# Shaping a minibinder for the helical face of ChpT

How does a small protein hold on to a surface that is partly oily and partly polar? The target, a histidine phosphotransferase ChpT C-terminal domain-containing protein from Alphaproteobacteria, presents helices on which valines, leucines and isoleucines lie among serines, amides and charged groups. A binder must cover the nonpolar patches without cutting polar groups off from water and leaving them unpaired.

Target sequence: MDVMLHPRVVELIASRICHDLVSPVGAVNNGVELMQELGEDAGDEAIKLISDSAQQASIRLKAFRLSYGAAGTDKNIGFKDIREAFSDLLKAGRVQVEFEPDLGVKFSMPPRGFFKCMLNLLVMAEECNHGEGKITVSALEGNKGIKVLVTGKNPGFREGADAALKGETTPENLDPRSVHAYITGRFAAYFGFDLSWQGQPDFGRVEFQLSFKP

Starting 73-residue binder: QSAIERIAKAFRSGDPEEFARALAELAKAKALKREFAEIEEKLEELAKQNPKVQQLLEQYTDAFSLFISLLQM

None of these binders has been made or tested, and every structure and outcome is computed. Mutations are always in the binder, as is any residue not identified as the target's. The starting design is the first lead.

## E18A, L26F and A29L

Glu18 and Leu26 have no steady target contact, and Ala29 only grazes target Cys18. Does the variant with E18A, L26F and A29L bind worse than the starting design?

No, it is predicted to bind far better, and it becomes the current lead. Phe26 rests on target Ala14, Leu29 covers target Ala14, Ile17 and Cys18, and Ala18 makes no steady contact. Burying this nonpolar patch probably helps, though no single mutation can take the credit.

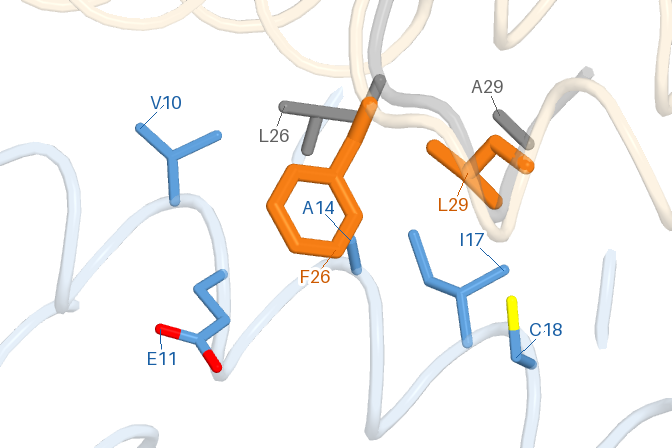
A29L and L26F near target Ala14, Ile17 and Cys18, with old side chains gray, new ones orange and target residues blue. Dashes in these pictures mark polar contacts in a single prediction; only those that persist from model to model count as bonds in the text.

## L43D, L56N and S69P

Leu43 touches target Val32, Leu56 meets target Ile47, Ile50 and Ser51, and Ser69 hydrogen-bonds to target Arg65. Would L43D, L56N and S69P raise or lower binding?

Lower it sharply, by prediction. No reliable bound arrangement emerges. Two nonpolar contacts turn polar, while proline removes a hydroxyl and may distort the fourth helix.

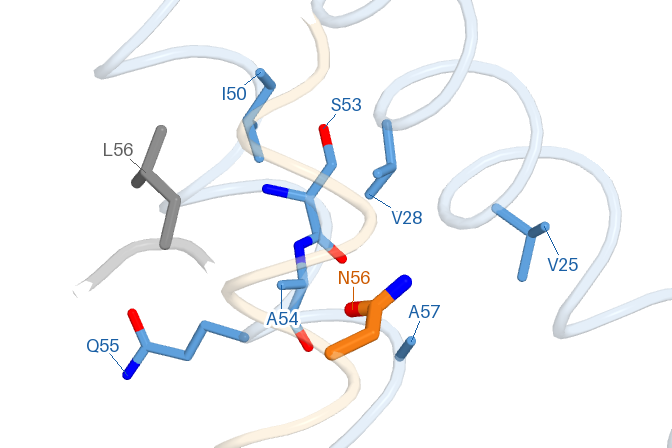
L56N laid onto the earlier pose, near target Ile50, Ala54 and Gln55.

## I4M, L32F and L56I

Ile4 has no steady contact, Leu32 touches target Leu21, and Leu56 meets target Ile47, Ile50 and Ser51. Do I4M, L32F and L56I make a better or a worse binder?

A worse one, in the model. Phe32 reaches target Cys18, Leu21, Val22 and Val25, but Ile56 loses target Ser51, and Lys42 loses its polar links to target Asn29 and Glu33. Extra bulk in one place may unsettle the fit elsewhere.

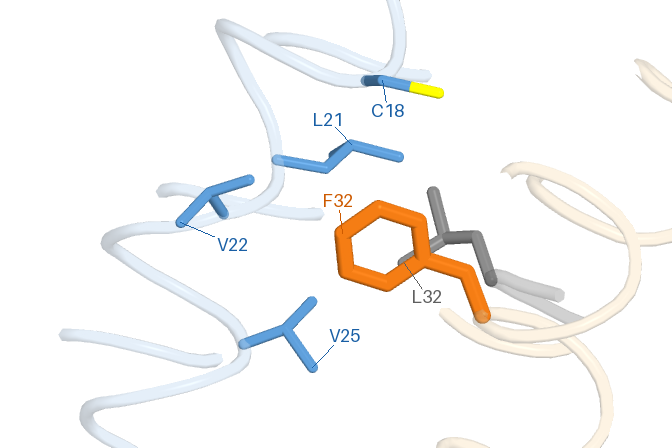
L32F among target Cys18, Leu21, Val22 and Val25.

## F36L and L70A

Phe36 lies against target Val25, and Leu70 against target Ile17, Phe64 and Arg65. Is it true that F36L and L70A weaken binding?

Yes, the predicted loss is large, and the binder cannot be placed with confidence. Both side chains stay nonpolar but shrink, which probably leaves gaps.

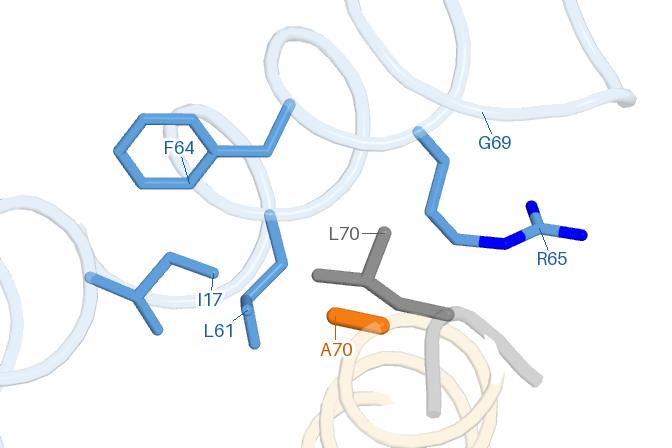
L70A near target Ile17, Phe64 and Arg65.

## F11R, I39T and M73N

Phe11 has no steady contact, Ile39 touches target Asn29, and Met73 brushes target Ala70. Is the variant with F11R, I39T and M73N worse than the current lead?

Yes, it is computed to be worse. Yet Thr39 hydrogen-bonds to target Asn29 and reaches target Val28, while Asn73 settles against target Ala70. The contacts do not explain the decline.

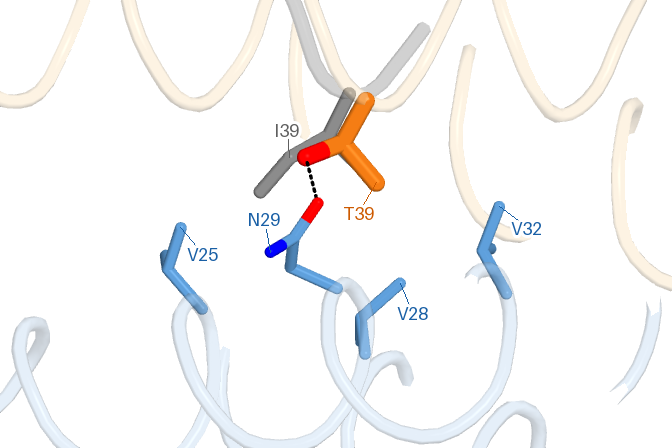
I39T beside target Val28 and Asn29.

## F11Q and L43F

Phe11 holds no steady contact, and Leu43 rests on target Val32. Should F11Q and L43F raise or lower binding?

They are expected to lower it greatly. Gln11 skims target Leu5, and Phe43 spreads over target Val28, Val32 and Ile50, while Leu46 loses target Val32. The ring may crowd its neighbor, or losing Phe11 may loosen the binder's own core.

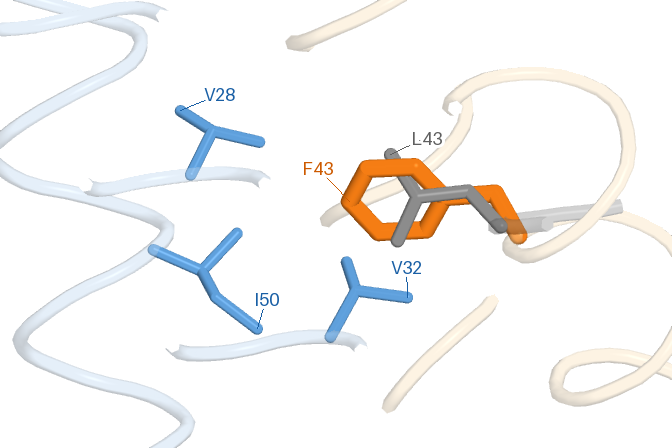
L43F against target Val28, Val32 and Ile50.

## F11L and E17Q

Neither Phe11 nor Glu17 steadily touches the target in the current lead. Do F11L and E17Q give a better or a worse binder?

A worse binder is predicted. Neither replacement gains a contact, and Lys42 loses its salt bridge to target Glu33. Every Phe11 replacement so far accompanies a decline, suggesting a structural role, although none comes alone.

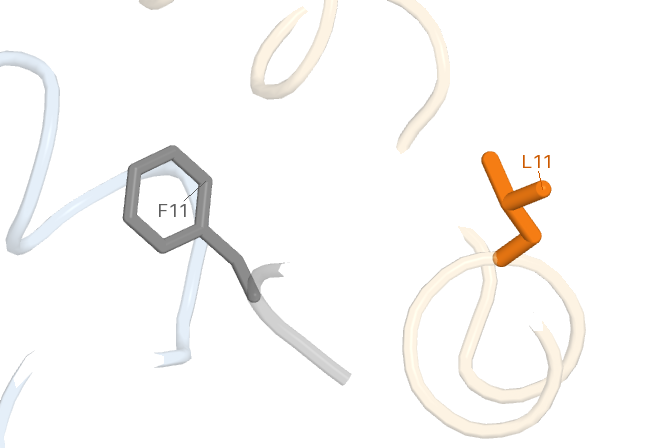
F11L with the old binder laid onto the new pose and no target residue close enough to draw.

## F36R, K52M and L70Y

Phe36 touches target Val25, and Leu70 meets target Ile17, Phe64 and Arg65. Lys52 lies along target Ile47 and pairs with target Asp44. Would a colleague be right that F36R, K52M and L70Y weaken binding?

Yes, the modelled drop is severe, with no dependable pose. Plausibly, arginine brings charge to an oily patch, methionine forfeits the salt bridge, and tyrosine fits poorly in leucine's space.

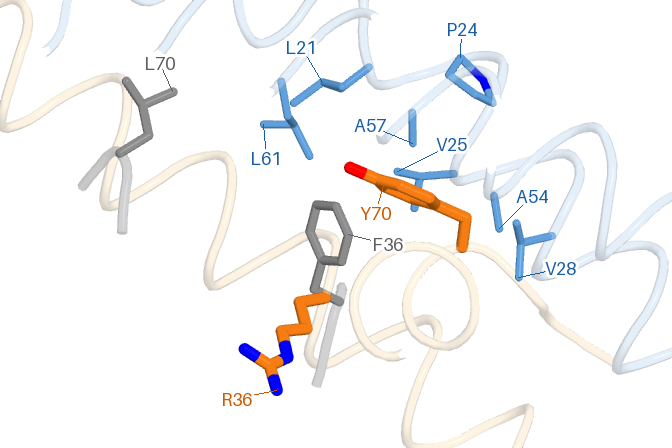
L70Y and F36R laid onto the earlier pose, near target Leu21, Val25 and Leu61.

## Y60F

Tyr60 sits against target Val28. Does Y60F make the binder worse than the current lead?

No, predicted binding improves, and Y60F is carried forward. Phe60 keeps the contact with target Val28, though Gln59 leaves target Ala54. Only a hydroxyl is removed, so the likely benefit is keeping the ring while no longer burying a polar group beside a valine.

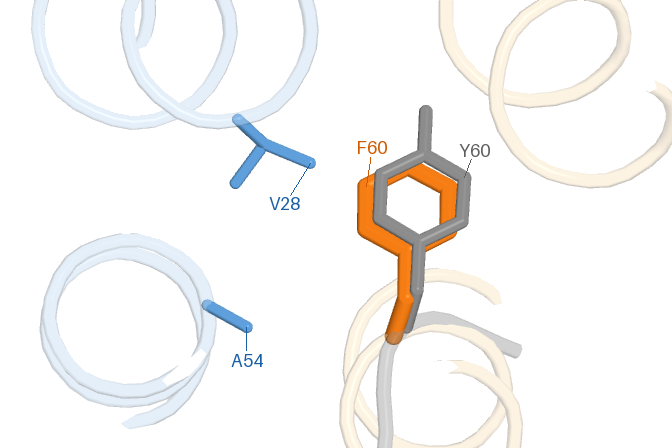
Y60F near target Val28 and Ala54.

## F60R and A63S

Phe60 covers target Val28, and Ala63 touches target Ser58. Would F60R and A63S raise or lower binding?

Lower it a great deal, the model says. The binder shifts: Arg60 finds no steady partner, Ser63 moves to target Gln55, and Leu56 loses target Ile47. A flexible, charged side chain is probably a poor substitute for the ring.

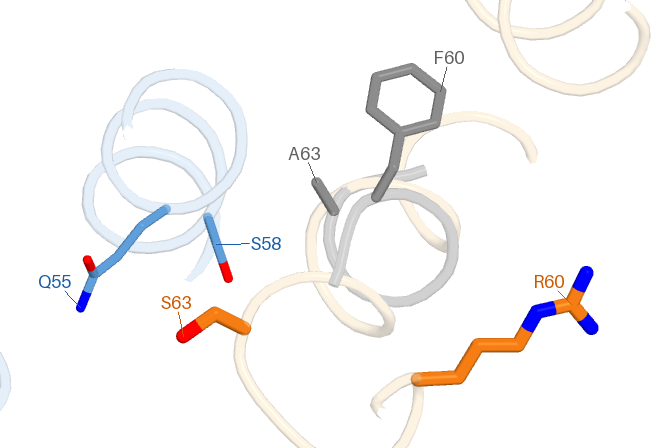
A63S and F60R near target Gln55 and Ser58, with the old binder laid onto the new pose.

## F26D and Q59T

Phe26, in a loop, touches target Glu11 and Ala14, and Gln59 hydrogen-bonds to target Ser51. Do F26D and Q59T make a better or a worse binder?

A better one, by prediction, and both join the current lead. Asp26 keeps target Ala14, while Thr59 gives up the hydrogen bond and only skims the target. Lys28 gains target Ser15 and Phe36 gains target Leu61, although Leu32 loses target Val25. Smaller side chains may let the helices settle more comfortably, but the cause is uncertain.

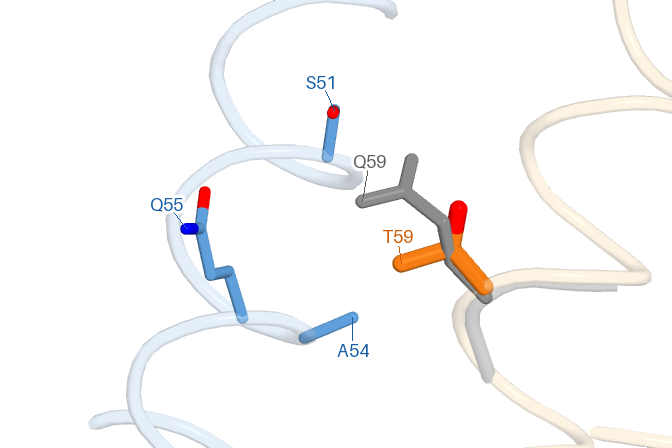
Q59T near target Ser51, Ala54 and Gln55.

## D15S, E35A and F60N

Asp15 touches target Tyr190, Glu35 target Val25, and Phe60 target Val28. Is it fair to expect poorer binding from D15S, E35A and F60N?

Yes, computed binding is much poorer. Ser15 keeps its contact, Ala35 has none, and Asn60 hydrogen-bonds to target Ser51. Phe36 and Phe67 lose target Leu61 and Leu21, respectively. The new hydrogen bond apparently cannot repay the lost nonpolar packing.

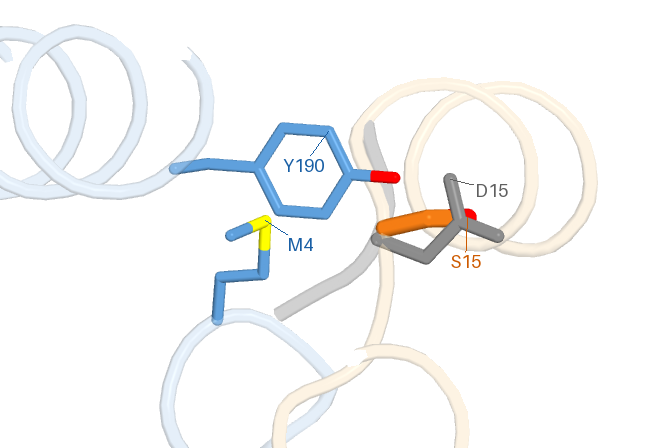
D15S near target Met4 and Tyr190.

## Q1M

Gln1, at the binder's tip, has no steady contact. Is the Q1M variant worse than the current lead?

No, it is predicted to be equivalent, and the lead stays. Met1 also makes no steady contact, which probably explains the indifference.

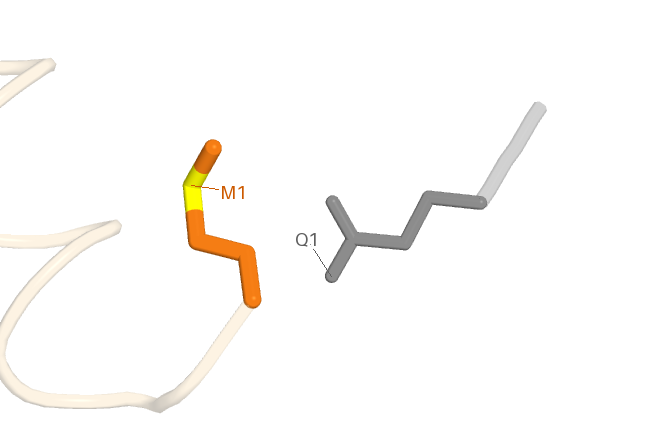
Q1M with the old binder laid onto the new pose and no target residue within drawing range.

## I39D, L56V and F60A

Ile39 meets target Asn29, Leu56 target Ile47, Ile50 and Ser51, and Phe60 target Val28. Should I39D, L56V and F60A raise or lower binding?

They are expected to lower it steeply, and no trustworthy complex is found. All three remove nonpolar bulk from the interface, and aspartate adds a charge that may be costly to bury.

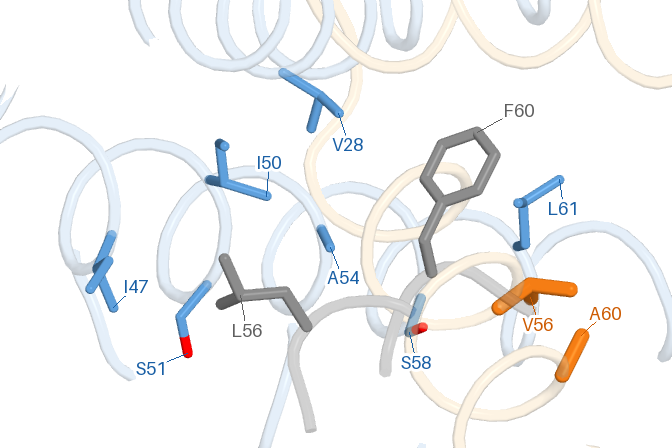
L56V and F60A laid onto the earlier pose, near target Val28, Ile47, Ile50 and Ser51.

## A10S

Ala10, in the first helix, makes no steady target contact. Does A10S give a better or a worse binder?

Neither: predicted binding stays comparable, so the lead is unchanged. Ser10 gains no contact, and its small hydroxyl seems easily accommodated.

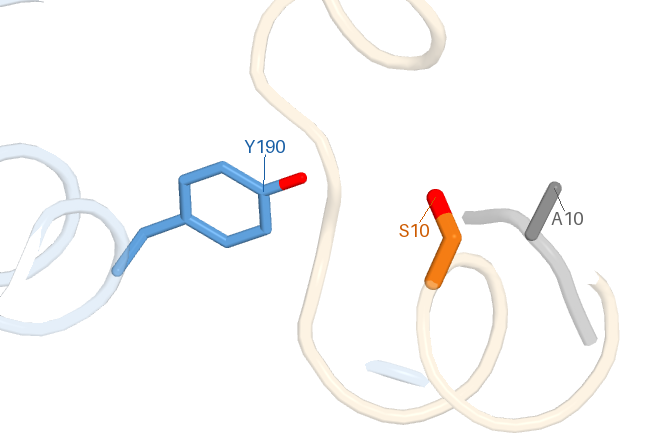
A10S near target Tyr190, with the old binder laid onto the new pose.

## Q1M and R6K

Neither Gln1 nor Arg6 has a steady target partner. Is it true that Q1M and R6K weaken binding?

No, modelled binding is about the same, and neither is kept. Both positions remain off the interface, and lysine preserves the positive charge.

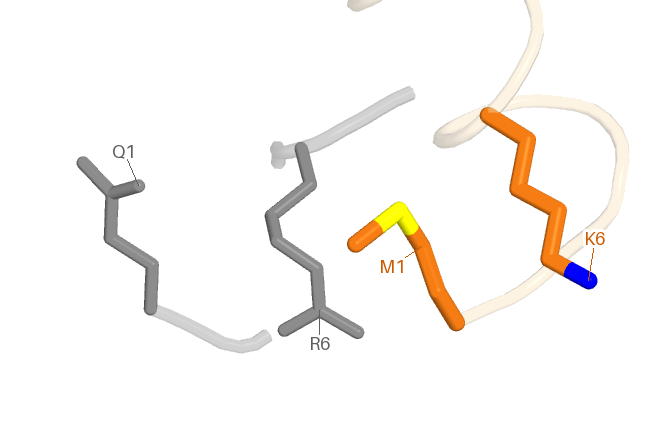
Q1M and R6K with the old binder laid onto the new pose and no target residue near enough to show.

## F60A

Phe60 rests on target Val28. Is F60A, on its own, worse than the current lead?

Yes, it is predicted to be far worse. Ala60 merely grazes target Ala54, Phe67 loses target Leu21, and Lys42 loses its hydrogen bond to target Asn29. This lone mutation suggests that the ring both fills space and steadies contacts on two binder helices.

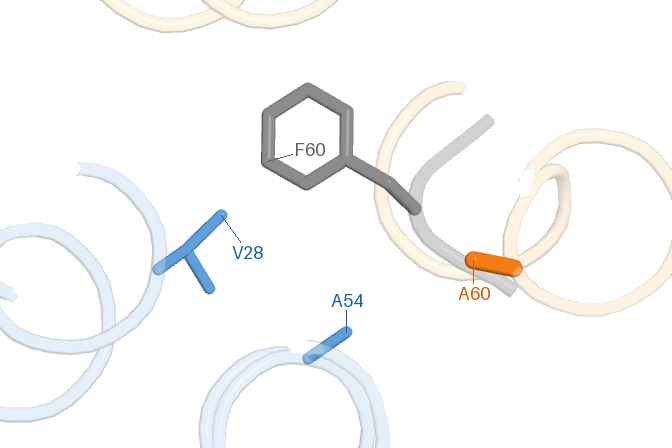
F60A near target Val28 and Ala54.

## A18R, A20S and K42R

Ala18 has no steady contact, and Ala20 touches target Gly69 and Ala70. Lys42 hydrogen-bonds to target Asn29 and pairs with target Glu33. Would A18R, A20S and K42R raise or lower binding?

Neither, by prediction, so the lead stands. Arg18 forms a salt bridge with target Asp2, and Arg42 trades the link to target Glu33 for a hydrogen bond to target Gln36. Ser20 makes only light contact, and Phe19 loses target Phe187. Gains and losses may cancel.

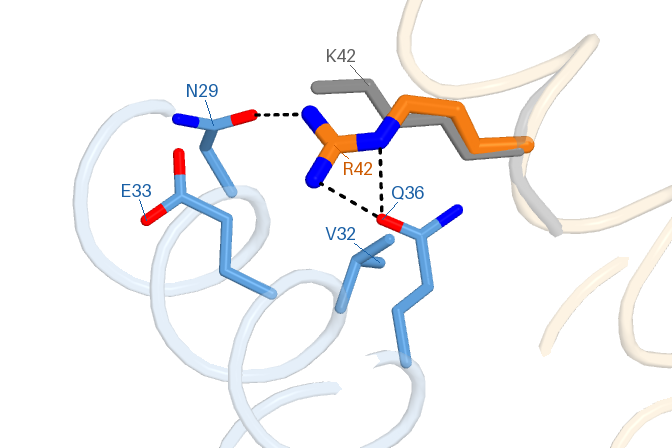
K42R near target Asn29, Val32, Glu33 and Gln36.

## What does this target want from a binder?

The best design carries E18A, L26D, A29L, Q59T and Y60F. It has a confidently modelled interface and is predicted to bind far better than the starting design.

Final sequence: QSAIERIAKAFRSGDPEAFARALAEDAKLKALKREFAEIEEKLEELAKQNPKVQQLLETFTDAFSLFISLLQM

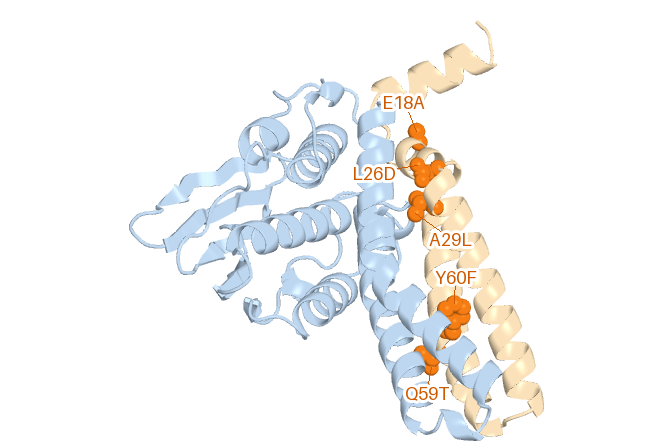
The final complex, with the target pale blue, the binder pale orange and side chains that differ from the start as orange spheres.

The predictions favor a long, closely fitted nonpolar strip. The clearest case is position 60, facing target Val28, where phenylalanine beats tyrosine and alanine does far worse. Evidence from combined mutations supports Leu29 over target Ala14, Ile17 and Cys18, Phe36 against target Val25 and Leu61, and Leu43 on target Val32. It likewise supports Leu56 beside target Ile47 and Ile50, and Leu70 beside target Ile17 and Phe64. Pro16, Phe19 and Leu23 extend the modelled interface but are never varied.

Polar residues suit the margins. Lys42 links to target Asn29 and Glu33, Ser69 bonds to target Arg65, and Asp26 and Thr59 are favored as a pair. Positions 1, 6 and 10 tolerate the changes tried, whereas Phe11 seems worth keeping.

The predictions argue against shrinking the central nonpolar side chains or making them polar or charged. They also caution against phenylalanine at 32 or 43, where wider contact comes with poorer overall results.